# Minibinder mutations against a Microvirga receiver domain protein

The target was a CheY-like receiver domain-containing protein from Microvirga.

Target sequence: MLASATVLVVDNDPITRELLEGILRTGGCQVLAAPTGNVGLLSLCQQRAQIDWLVTKISLPGLVDGWLLADEFHRHRPDRPVILLSEAIAEAECPSIDALVIPAIAPMRVLEALTSLGSDETSRLVNSPEIARAA

Starting binder sequence: SEEMRREAKRPVELLDRLITRARAAGTPEGAQEVKAFYEFAVNSPEGKAVPGDRAEAERLYRDFLAS

The predicted pose of the binder on its target:
Amino acid sequence: MLASATVLVVDNDPITRELLEGILRTGGCQVLAAPTGNVGLLSLCQQRAQIDWLVTKISLPGLVDGWLLADEFHRHRPDRPVILLSEAIAEAECPSIDALVIPAIAPMRVLEALTSLGSDETSRLVNSPEIARAA
Amino acid sequence: SEEMRREAKRPVELLDRLITRARAAGTPEGAQEVKAFYEFAVNSPEGKAVPGDRAEAERLYRDFLAS
């Protein structure tokens, strides 16, 4: 169900990738981690029915960047935003796709975003003022 | 055809897209990524699901190596 949503995390920095894995798992997610864009793409090809959310660096070395991964994810989940990890400190820019841009140095905001999105999906109606306040 | 609309792009279509990027990059690293994905596209159950896709992937990769 929703309490065990599976998140694909694509991040070539091993330190931030491991931190994000730990935070998301503590928050109740199952995590599939990919250290490169091409491993992330293979996961989307092989396990698409199991992957509920994509969290990916925008900039990745090699032929597969976060934009390509987002496009592929949206073919399976067209109604779910992708979380894009920016190396920029502040800016949230989302010009052409359904995505939330979060600084890579702020992994707790990733968990907060997924928690908010999951609550909407479950139709937990009576709002979640704690998310708005306790953040 | 309808099944294709419900799923991610077929591996051969992704291979074609990666080949385009590898030609633009012009690097040995990009060529290696194409090779790895080609091997997935021709050997995996996903790549074999549509008749003819394996042969098309082989043709695309052959053309890439020739260029």
């Amino acid at each position: 169900m929703l309490a065990s949503a599976t998140v694909l995390v694509v991040d070539n920095d091993p330190i931030t990738r491991e931190l994000l894995e730990g935070i998301l798992r503590t928050g109740g997610c199952q995590v599939l981690a990919a250290p490169t864009g091409n491993v992330g793409l293979l996961s989307l090809c092989q396990q698409r029915a199991q992957i509920d959310w994509l969290v990916t660096k925008i900039s990745l070395p090699g032929l597969v960047d976060g934009w390509l991964l987002a496009d592929e994810f949206h073919r399976h989940r067209p109604d779910r935003p992708v979380i894009l990890l920016s190396e920029a400190i502040a800016e949230a820019e989302c010009p052409s796709i359904d995505a939330l841009v979060i600084p890579a140095i702020a992994p707790m905001r990733v968990l907060e975003a997924l928690t908010s999105l999951g609550s909407d999906e479950t139709s937990r109606l009576v709002n979640s003022p704690e998310i708005a306040r306790a953040a | 055809s309808e099944e294709m609309r419900r799923e991610a792009k077929r591996p051969v279509e992704l291979l074609d897209r990666l080949i385009t990027r590898a030609r633009a990059a012009g690097t040995p690293e990009g060529a290696q990524e194409v090779k790895a994905f080609y091997e997935f596209a021709v050997n995996s159950p996903e790549g074999k699901a549509v008749p003819g896709d394996r042969a098309e992937a082989e043709r695309l990769y052959r053309d890439f190596l020739a260029s």

Nothing here was measured: all structures and effects on binding were computed predictions.

## The Leu63 loop and its surroundings

The first mutant, with lysine in place of binder Arg21 and isoleucine in place of Val34, was predicted to bind more weakly than the starting binder, which remained the running best. Arg21, on binder helix 1, had hydrogen-bonded to the backbone of target Leu63 and formed a salt bridge with target Asp65. Lysine kept the hydrogen bond but lost the bridge, while Ile34 on helix 2 gained packing against Leu63. Arginine's broader head group may be better able to serve both partners at once.

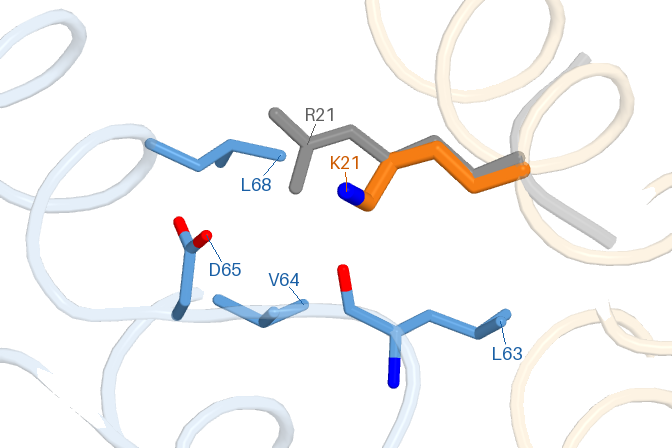
Lysine (orange) in place of binder Arg21 (gray), with target Leu63, Val64, Asp65 and Leu68 in blue. Only one of the repeated predictions is pictured each time, with dashes for its possible hydrogen bonds; the text counts only contacts that most of the models share.

With isoleucine in place of Arg17, alanine in place of Gly30 and glutamate in place of Ala55, predicted binding was improved. Ile17 gave up the arginine's packing against target Leu68 and its salt bridge with target Asp71, so these appeared dispensable. Ala30 rested against target Leu63, which glycine had only grazed, and position 55 on helix 4 stayed off the interface. These contacts did not clearly explain the gain. All three mutations entered the running best.

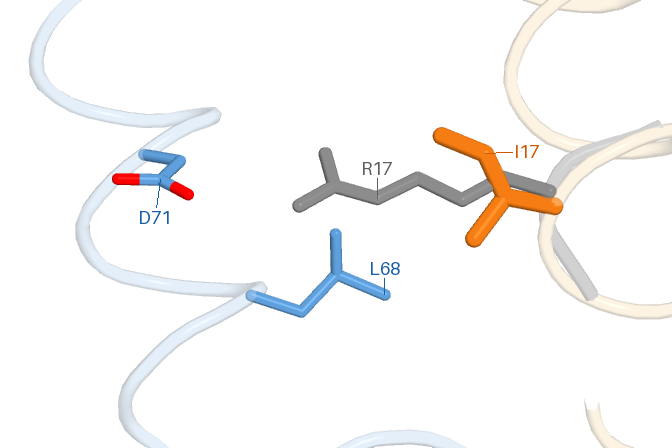
Isoleucine in place of Arg17, with target Leu68 and Asp71.

Methionine in place of Ala22, isoleucine in place of Ala30 and valine in place of Phe37 were together predicted to be severely damaging. Both alanines had sat against target Leu63, and Phe37 had covered target Leu41, Leu42 and Cys45. The binder moved and lost all these contacts, with Met22 just brushing target Ile105. Crowding around Leu63, the loss of the aromatic ring or both may have displaced it.

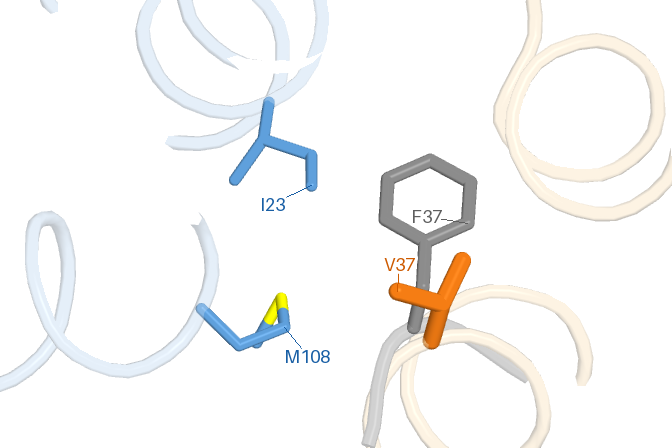
Valine in place of Phe37, with the two binders overlaid and target Ile23 and Met108 drawn.

## Helices 1 and 2 across the target face

With serine in place of Arg10 and alanine in place of Leu14, predicted affinity decreased sharply. In the running best, Arg10 formed a salt bridge with target Glu72, and Leu14 lay against both Glu72 and target Leu41. The shorter side chains no longer reached Glu72, and the binder slid so that Ser10 met target Cys45 and Gln46, while binder Phe37 and Phe40 came away from Cys45. The two original residues probably helped hold helix 1 in register.

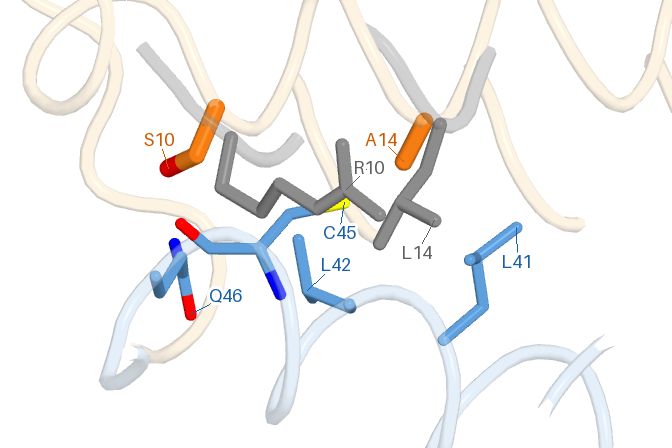
Serine in place of Arg10 and alanine in place of Leu14, with the two binders overlaid beside target Leu41, Leu42, Cys45 and Gln46.

A mutant carrying glutamine in place of Arg10, threonine in place of Leu18 and aspartate in place of Glu33 was predicted to bind much more weakly. It could not be placed reliably on the target, so only the old contacts offered clues. Leu18 had leaned on target Leu63, and Glu33 had hydrogen-bonded to that residue's backbone. Threonine offers less nonpolar surface, aspartate has a shorter reach, and neutral glutamine cannot form a salt bridge with target Glu72; any of these could have contributed.

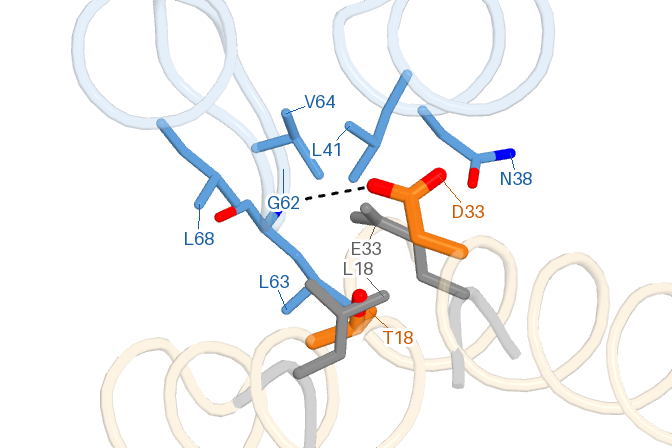
Aspartate in place of Glu33 and threonine in place of Leu18, with target Asn38, Leu41, Gly62 and Leu63.

Glycine in place of Ala30, a return to the starting residue, and tyrosine in place of Phe40 were jointly predicted to be advantageous. Gly30 made only glancing contact with target Leu63, so the alanine's packing was evidently not required. Tyr40 covered target Leu42, Cys45 and Gln46 just as phenylalanine had. Its hydroxyl may suit the polar edge of this patch, although the contacts showed no clear cause for the gain. This mutant became the running best.

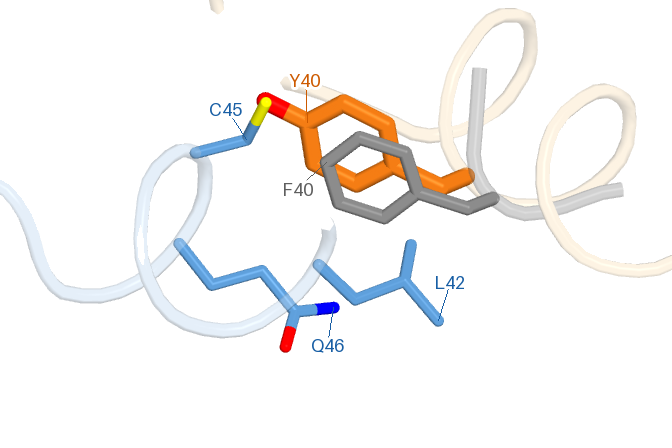
Tyrosine in place of Phe40, with target Leu42, Cys45 and Gln46.

## Charged contacts at Glu72 and the Leu63 loop

With glutamate in place of Arg10, arginine in place of Glu33 and phenylalanine in place of Tyr40, predicted binding was greatly reduced. No trustworthy arrangement of the complex emerged. Arg10 by now bridged both Asp71 and Glu72 of the target, an acidic pair that would be expected to repel glutamate. Arginine at position 33 could not accept a backbone hydrogen bond from target Leu63 as a carboxylate can. The charge reversals seemed likelier causes than Phe40, which earlier designs had accommodated.

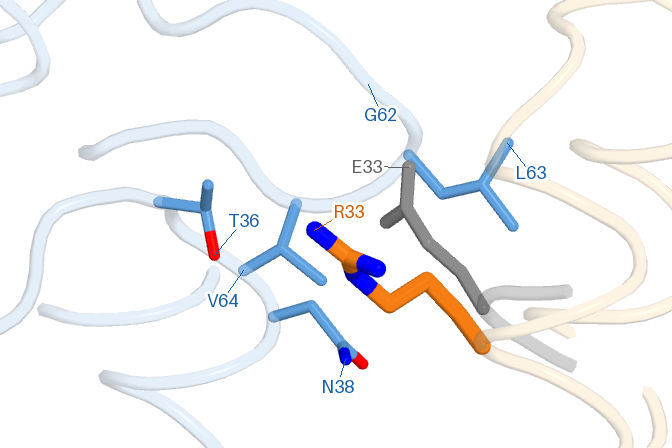
Arginine in place of Glu33, superposed on the running best, with target Thr36, Asn38, Gly62, Leu63 and Val64.

Tyrosine in place of Arg10, isoleucine in place of Leu14 and leucine in place of Glu33 gave a mutant predicted to bind far more weakly. Tyr10 lost the salt bridges and only skimmed target Arg75, while Ile14 touched target Leu68 and Glu72. Leu33 lay against target Asn38, Leu42 and Leu63 but had no polar group for the backbone hydrogen bond. The binder settled differently, with Leu18 and Ala22 leaving Leu63, which suggested that nonpolar contact was a poor substitute for the polar anchors.

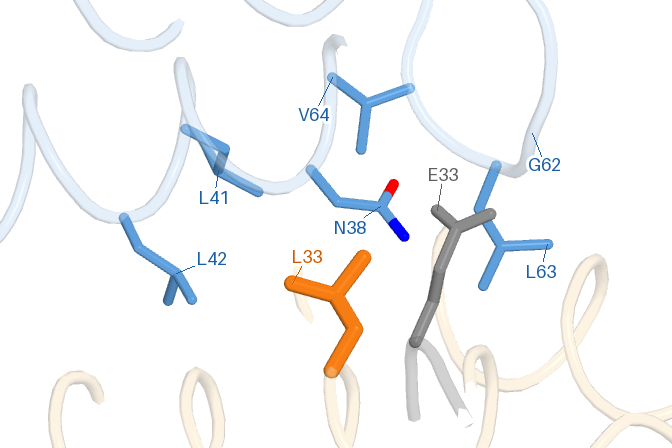
Leucine in place of Glu33, with target Asn38, Leu41, Leu42 and Leu63.

The combination of aspartate in place of Arg10, tryptophan in place of Leu18 and valine in place of Arg21 was predicted to be highly damaging. The binder's position was left uncertain. Valine could reproduce neither of Arg21's polar bonds to target Leu63 and Asp65, tryptophan may have been too bulky for Leu18's place beside Leu63, and aspartate carried the same charge as Arg10's former partners.

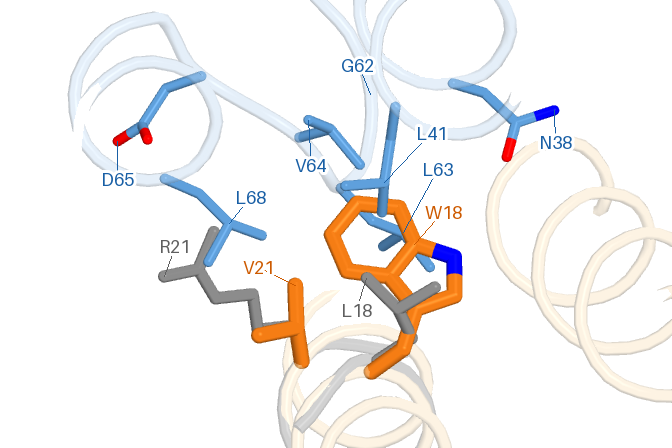
Valine in place of Arg21 and tryptophan in place of Leu18, superposed on the running best, with target Leu63, Val64, Asp65 and Leu68.

When aspartate in place of Arg10 was paired with tryptophan in place of Ala22, predicted affinity decreased. Asp10 made no lasting contact, giving up the bridges to target Asp71 and Glu72, whereas Trp22 still rested on target Leu63. The lost bridges were the most visible explanation. The drop was smaller than in the preceding mutant, which also carried Asp10, hinting that the mutations at positions 18 and 21 had added to the harm there.

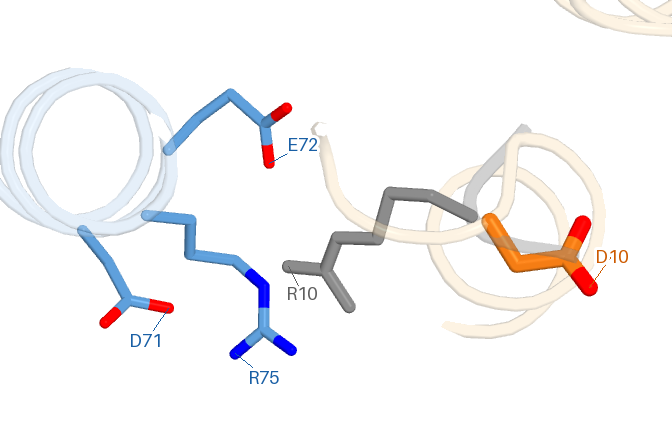
Aspartate in place of Arg10, with target Asp71, Glu72 and Arg75.

With leucine in place of Arg10, alanine in place of Arg21 and isoleucine in place of Phe37, predicted binding was strongly reduced. The complex was too uncertain for new contacts to be read. Removing both arginines took away the partners of target Asp65, Asp71 and Glu72, plausibly freeing helix 1 at two points. The effect of the smaller side chain at position 37 could not be separated out.

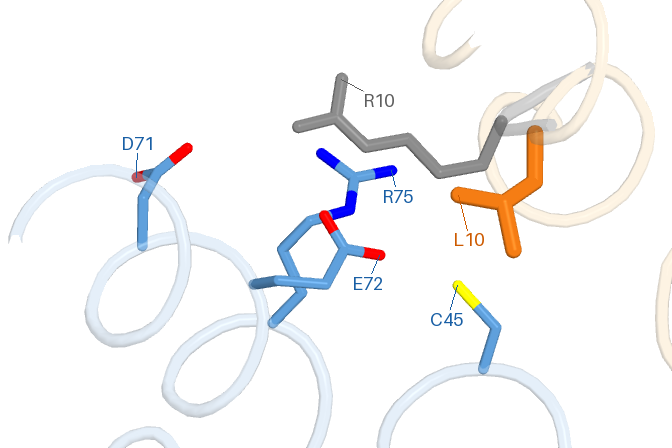
Leucine in place of Arg10, superposed on the running best, with target Cys45, Asp71, Glu72 and Arg75.

## The Asn38 to Cys45 helix and the nonpolar centre

A mutant with phenylalanine in place of Pro11, asparagine in place of Ala36 and glutamine in place of Glu58 was predicted to bind more tightly. Phe11 reached target Cys45, where proline had made no regular contact, and Asn36 turned a faint touch on target Asn38 into a hydrogen bond. Binder Tyr40 also gained a hydrogen bond to the Cys45 backbone, while position 58 remained away from the target. The new contacts may have helped, as may removing a proline from a helix, but no single mutation could be credited. All three were carried into the running best.

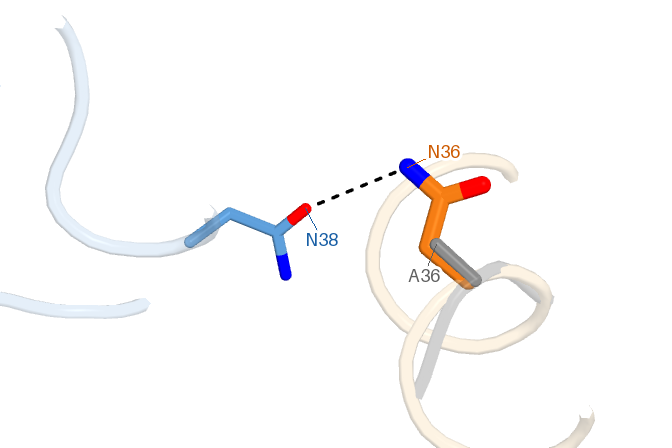
Asparagine in place of Ala36, with target Asn38.

Alanine in place of Leu18 together with asparagine in place of Glu33 was predicted to be very damaging. No dependable binding position was found. Both original residues had pressed on target Leu63, one from each of the first two helices, and Glu33 had also bonded to its backbone. Shortening both probably loosened the grip on that loop.

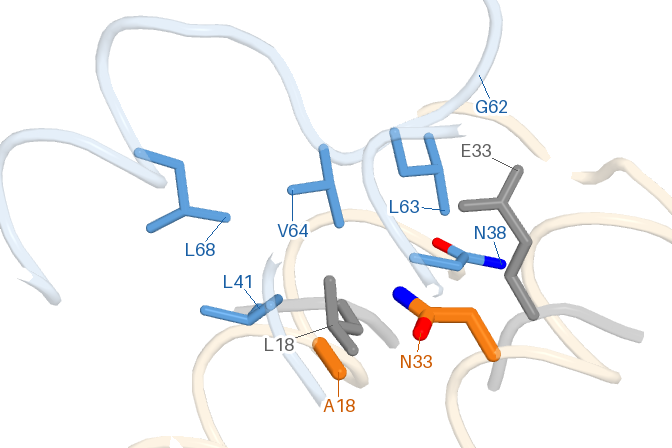
Asparagine in place of Glu33 and alanine in place of Leu18, with target Asn38, Gly62, Leu63 and Val64.

With phenylalanine in place of Leu14, tryptophan in place of Leu18 and methionine in place of Arg21, predicted affinity decreased steeply. This mutant also lacked a well-defined place on the target. The aromatic rings may have overfilled the spaces where the leucines met target Glu72 and Leu63, and methionine had no charge to pair with target Asp65.

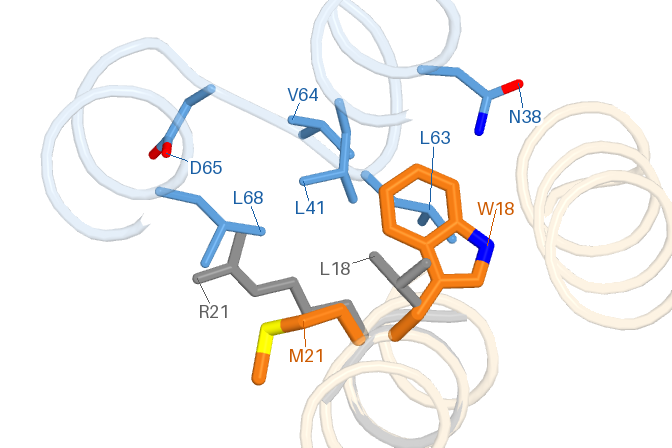
Methionine in place of Arg21 and tryptophan in place of Leu18, superposed on the running best, with target Leu41, Leu63, Asp65 and Leu68.

The mutant bearing phenylalanine in place of Leu14, leucine in place of Phe37 and aspartate in place of Tyr40 was predicted to bind much more weakly. Its contacts could not be assigned with confidence. Tyr40 had spread over target Leu42, Cys45 and Gln46, a partly nonpolar surface that a small charged side chain would be expected to cover poorly. Extra bulk beside target Glu72 and altered packing on target Leu41 may also have mattered.

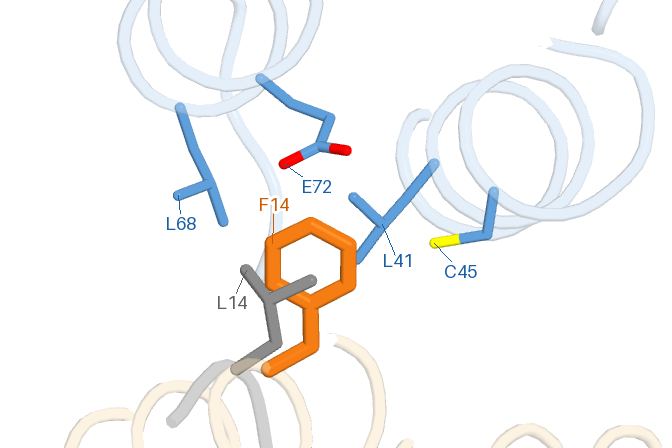
Phenylalanine in place of Leu14, with target Leu41, Cys45, Leu68 and Glu72.

With methionine in place of Leu18 and isoleucine in place of Phe37, predicted binding was essentially unchanged. Met18 kept the contact with target Leu63 and added target Val64, while Ile37 kept target Leu41 and added Leu42. Elsewhere, binder Glu7 gained a salt bridge with target Arg75, and binder Ala22 came off Leu63. Both mutated positions seemed able to take another medium-sized hydrophobic residue, but the running best stayed as it was.

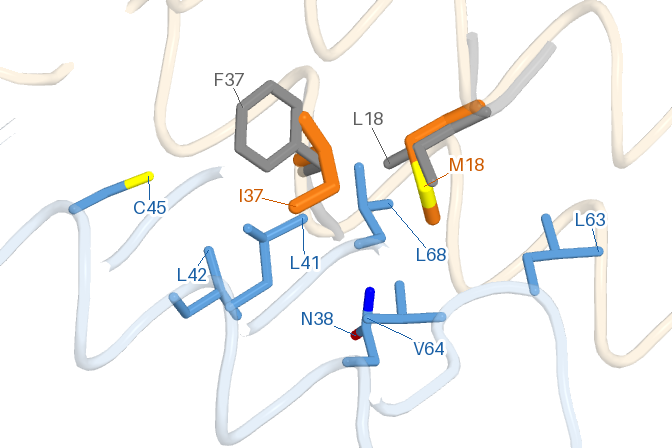
Methionine in place of Leu18 and isoleucine in place of Phe37, with target Leu41, Leu42, Leu63 and Val64.

## Around Gly62, Leu63 and Asp65

Threonine in place of Leu18, leucine in place of Ala25 and aspartate in place of Glu33 were predicted to be severely damaging as a set. Thr18 scarcely reached target Leu63, and Asp33 still touched it but lost the backbone hydrogen bond. The bond from binder Asn36 to target Asn38 disappeared too, and Leu25's new contact with target Gly62 did not compensate. Since aspartate retained the charge, reach appeared to matter at position 33.

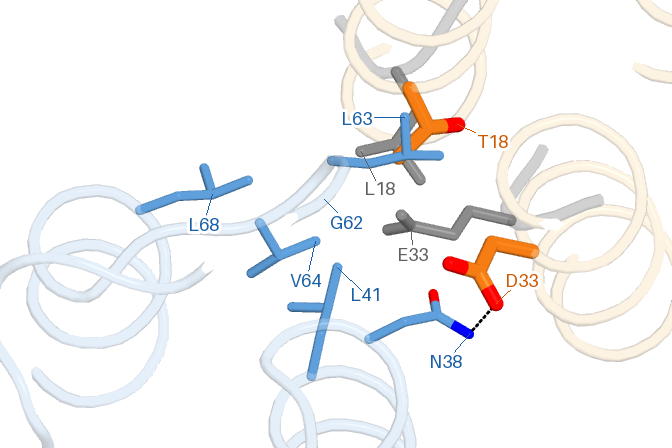
Aspartate in place of Glu33 and threonine in place of Leu18, with target Asn38, Gly62, Leu63 and Val64.

With methionine in place of Arg21 and lysine in place of Ala25, predicted binding was greatly reduced. Both new side chains lay against target Leu63, but Arg21's backbone hydrogen bond and its salt bridge with target Asp65 were gone. The binder changed position, and Glu33 lost its own bond to the Leu63 backbone. Packing alone apparently could not keep the binder aligned on the loop.

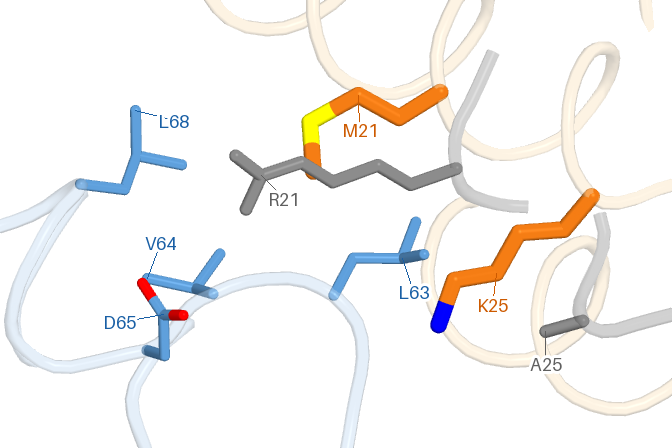
Methionine in place of Arg21 and lysine in place of Ala25, with target Leu63, Val64, Asp65 and Leu68.

A mutant combining tyrosine in place of Arg10, methionine in place of Arg21 and leucine in place of Glu33 was predicted to bind far more weakly. It had no reliable placement. None of the new side chains could form salt bridges, and those at positions 21 and 33 were unsuited to hydrogen bonding with the backbone of target Leu63, which probably left little to orient the binder.

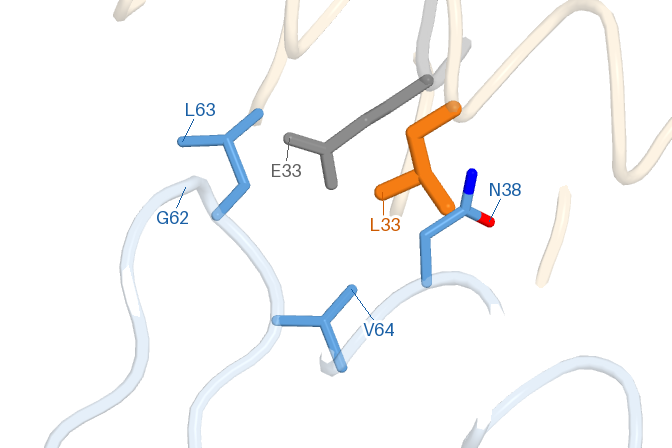
Leucine in place of Glu33, with target Asn38, Gly62, Leu63 and Val64.

## The whole interface

The best design overall was the mutant that introduced Phe11, Asn36 and Gln58, which also inherited Ile17, Tyr40 and Glu55. It was predicted to bind much more tightly than the starting binder, and its interface was modelled with confidence.

Final binder sequence: SEEMRREAKRFVELLDILITRARAAGTPEGAQEVKNFYEYAVNSPEGKAVPGDREEAQRLYRDFLAS

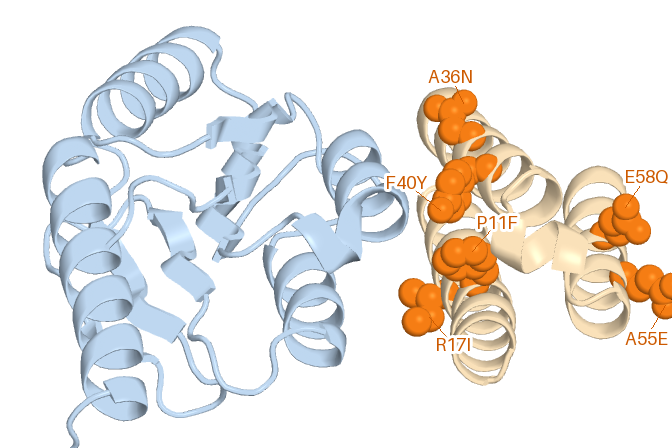
The final complex, with the target in pale blue, the binder in pale orange and side chains that differ from the start as orange spheres.

The predictions favored a binder that held target Leu63 by both side chain and backbone. That meant a medium-sized hydrophobic residue at binder position 18, leucine or methionine, with Ala22 alongside and the long charged side chains of Arg21 and Glu33 supplying hydrogen bonds. Arg21 also paired with target Asp65, while Arg10 paired with target Asp71 and Glu72, next to binder Leu14. Along the target helix from Asn38 to Gln46, the favored arrangement had phenylalanine or isoleucine at position 37 against Leu41, aromatic rings at positions 11 and 40 around Cys45, and asparagine at position 36 bonded to Asn38.

The predictions disfavored mutants that removed or reversed the charge at positions 10, 21 or 33, shortened Glu33, put small residues or bulky rings at positions 14 or 18, or placed aspartate at position 40. Because every mutant carried several mutations, these preferences for individual positions remained inferences.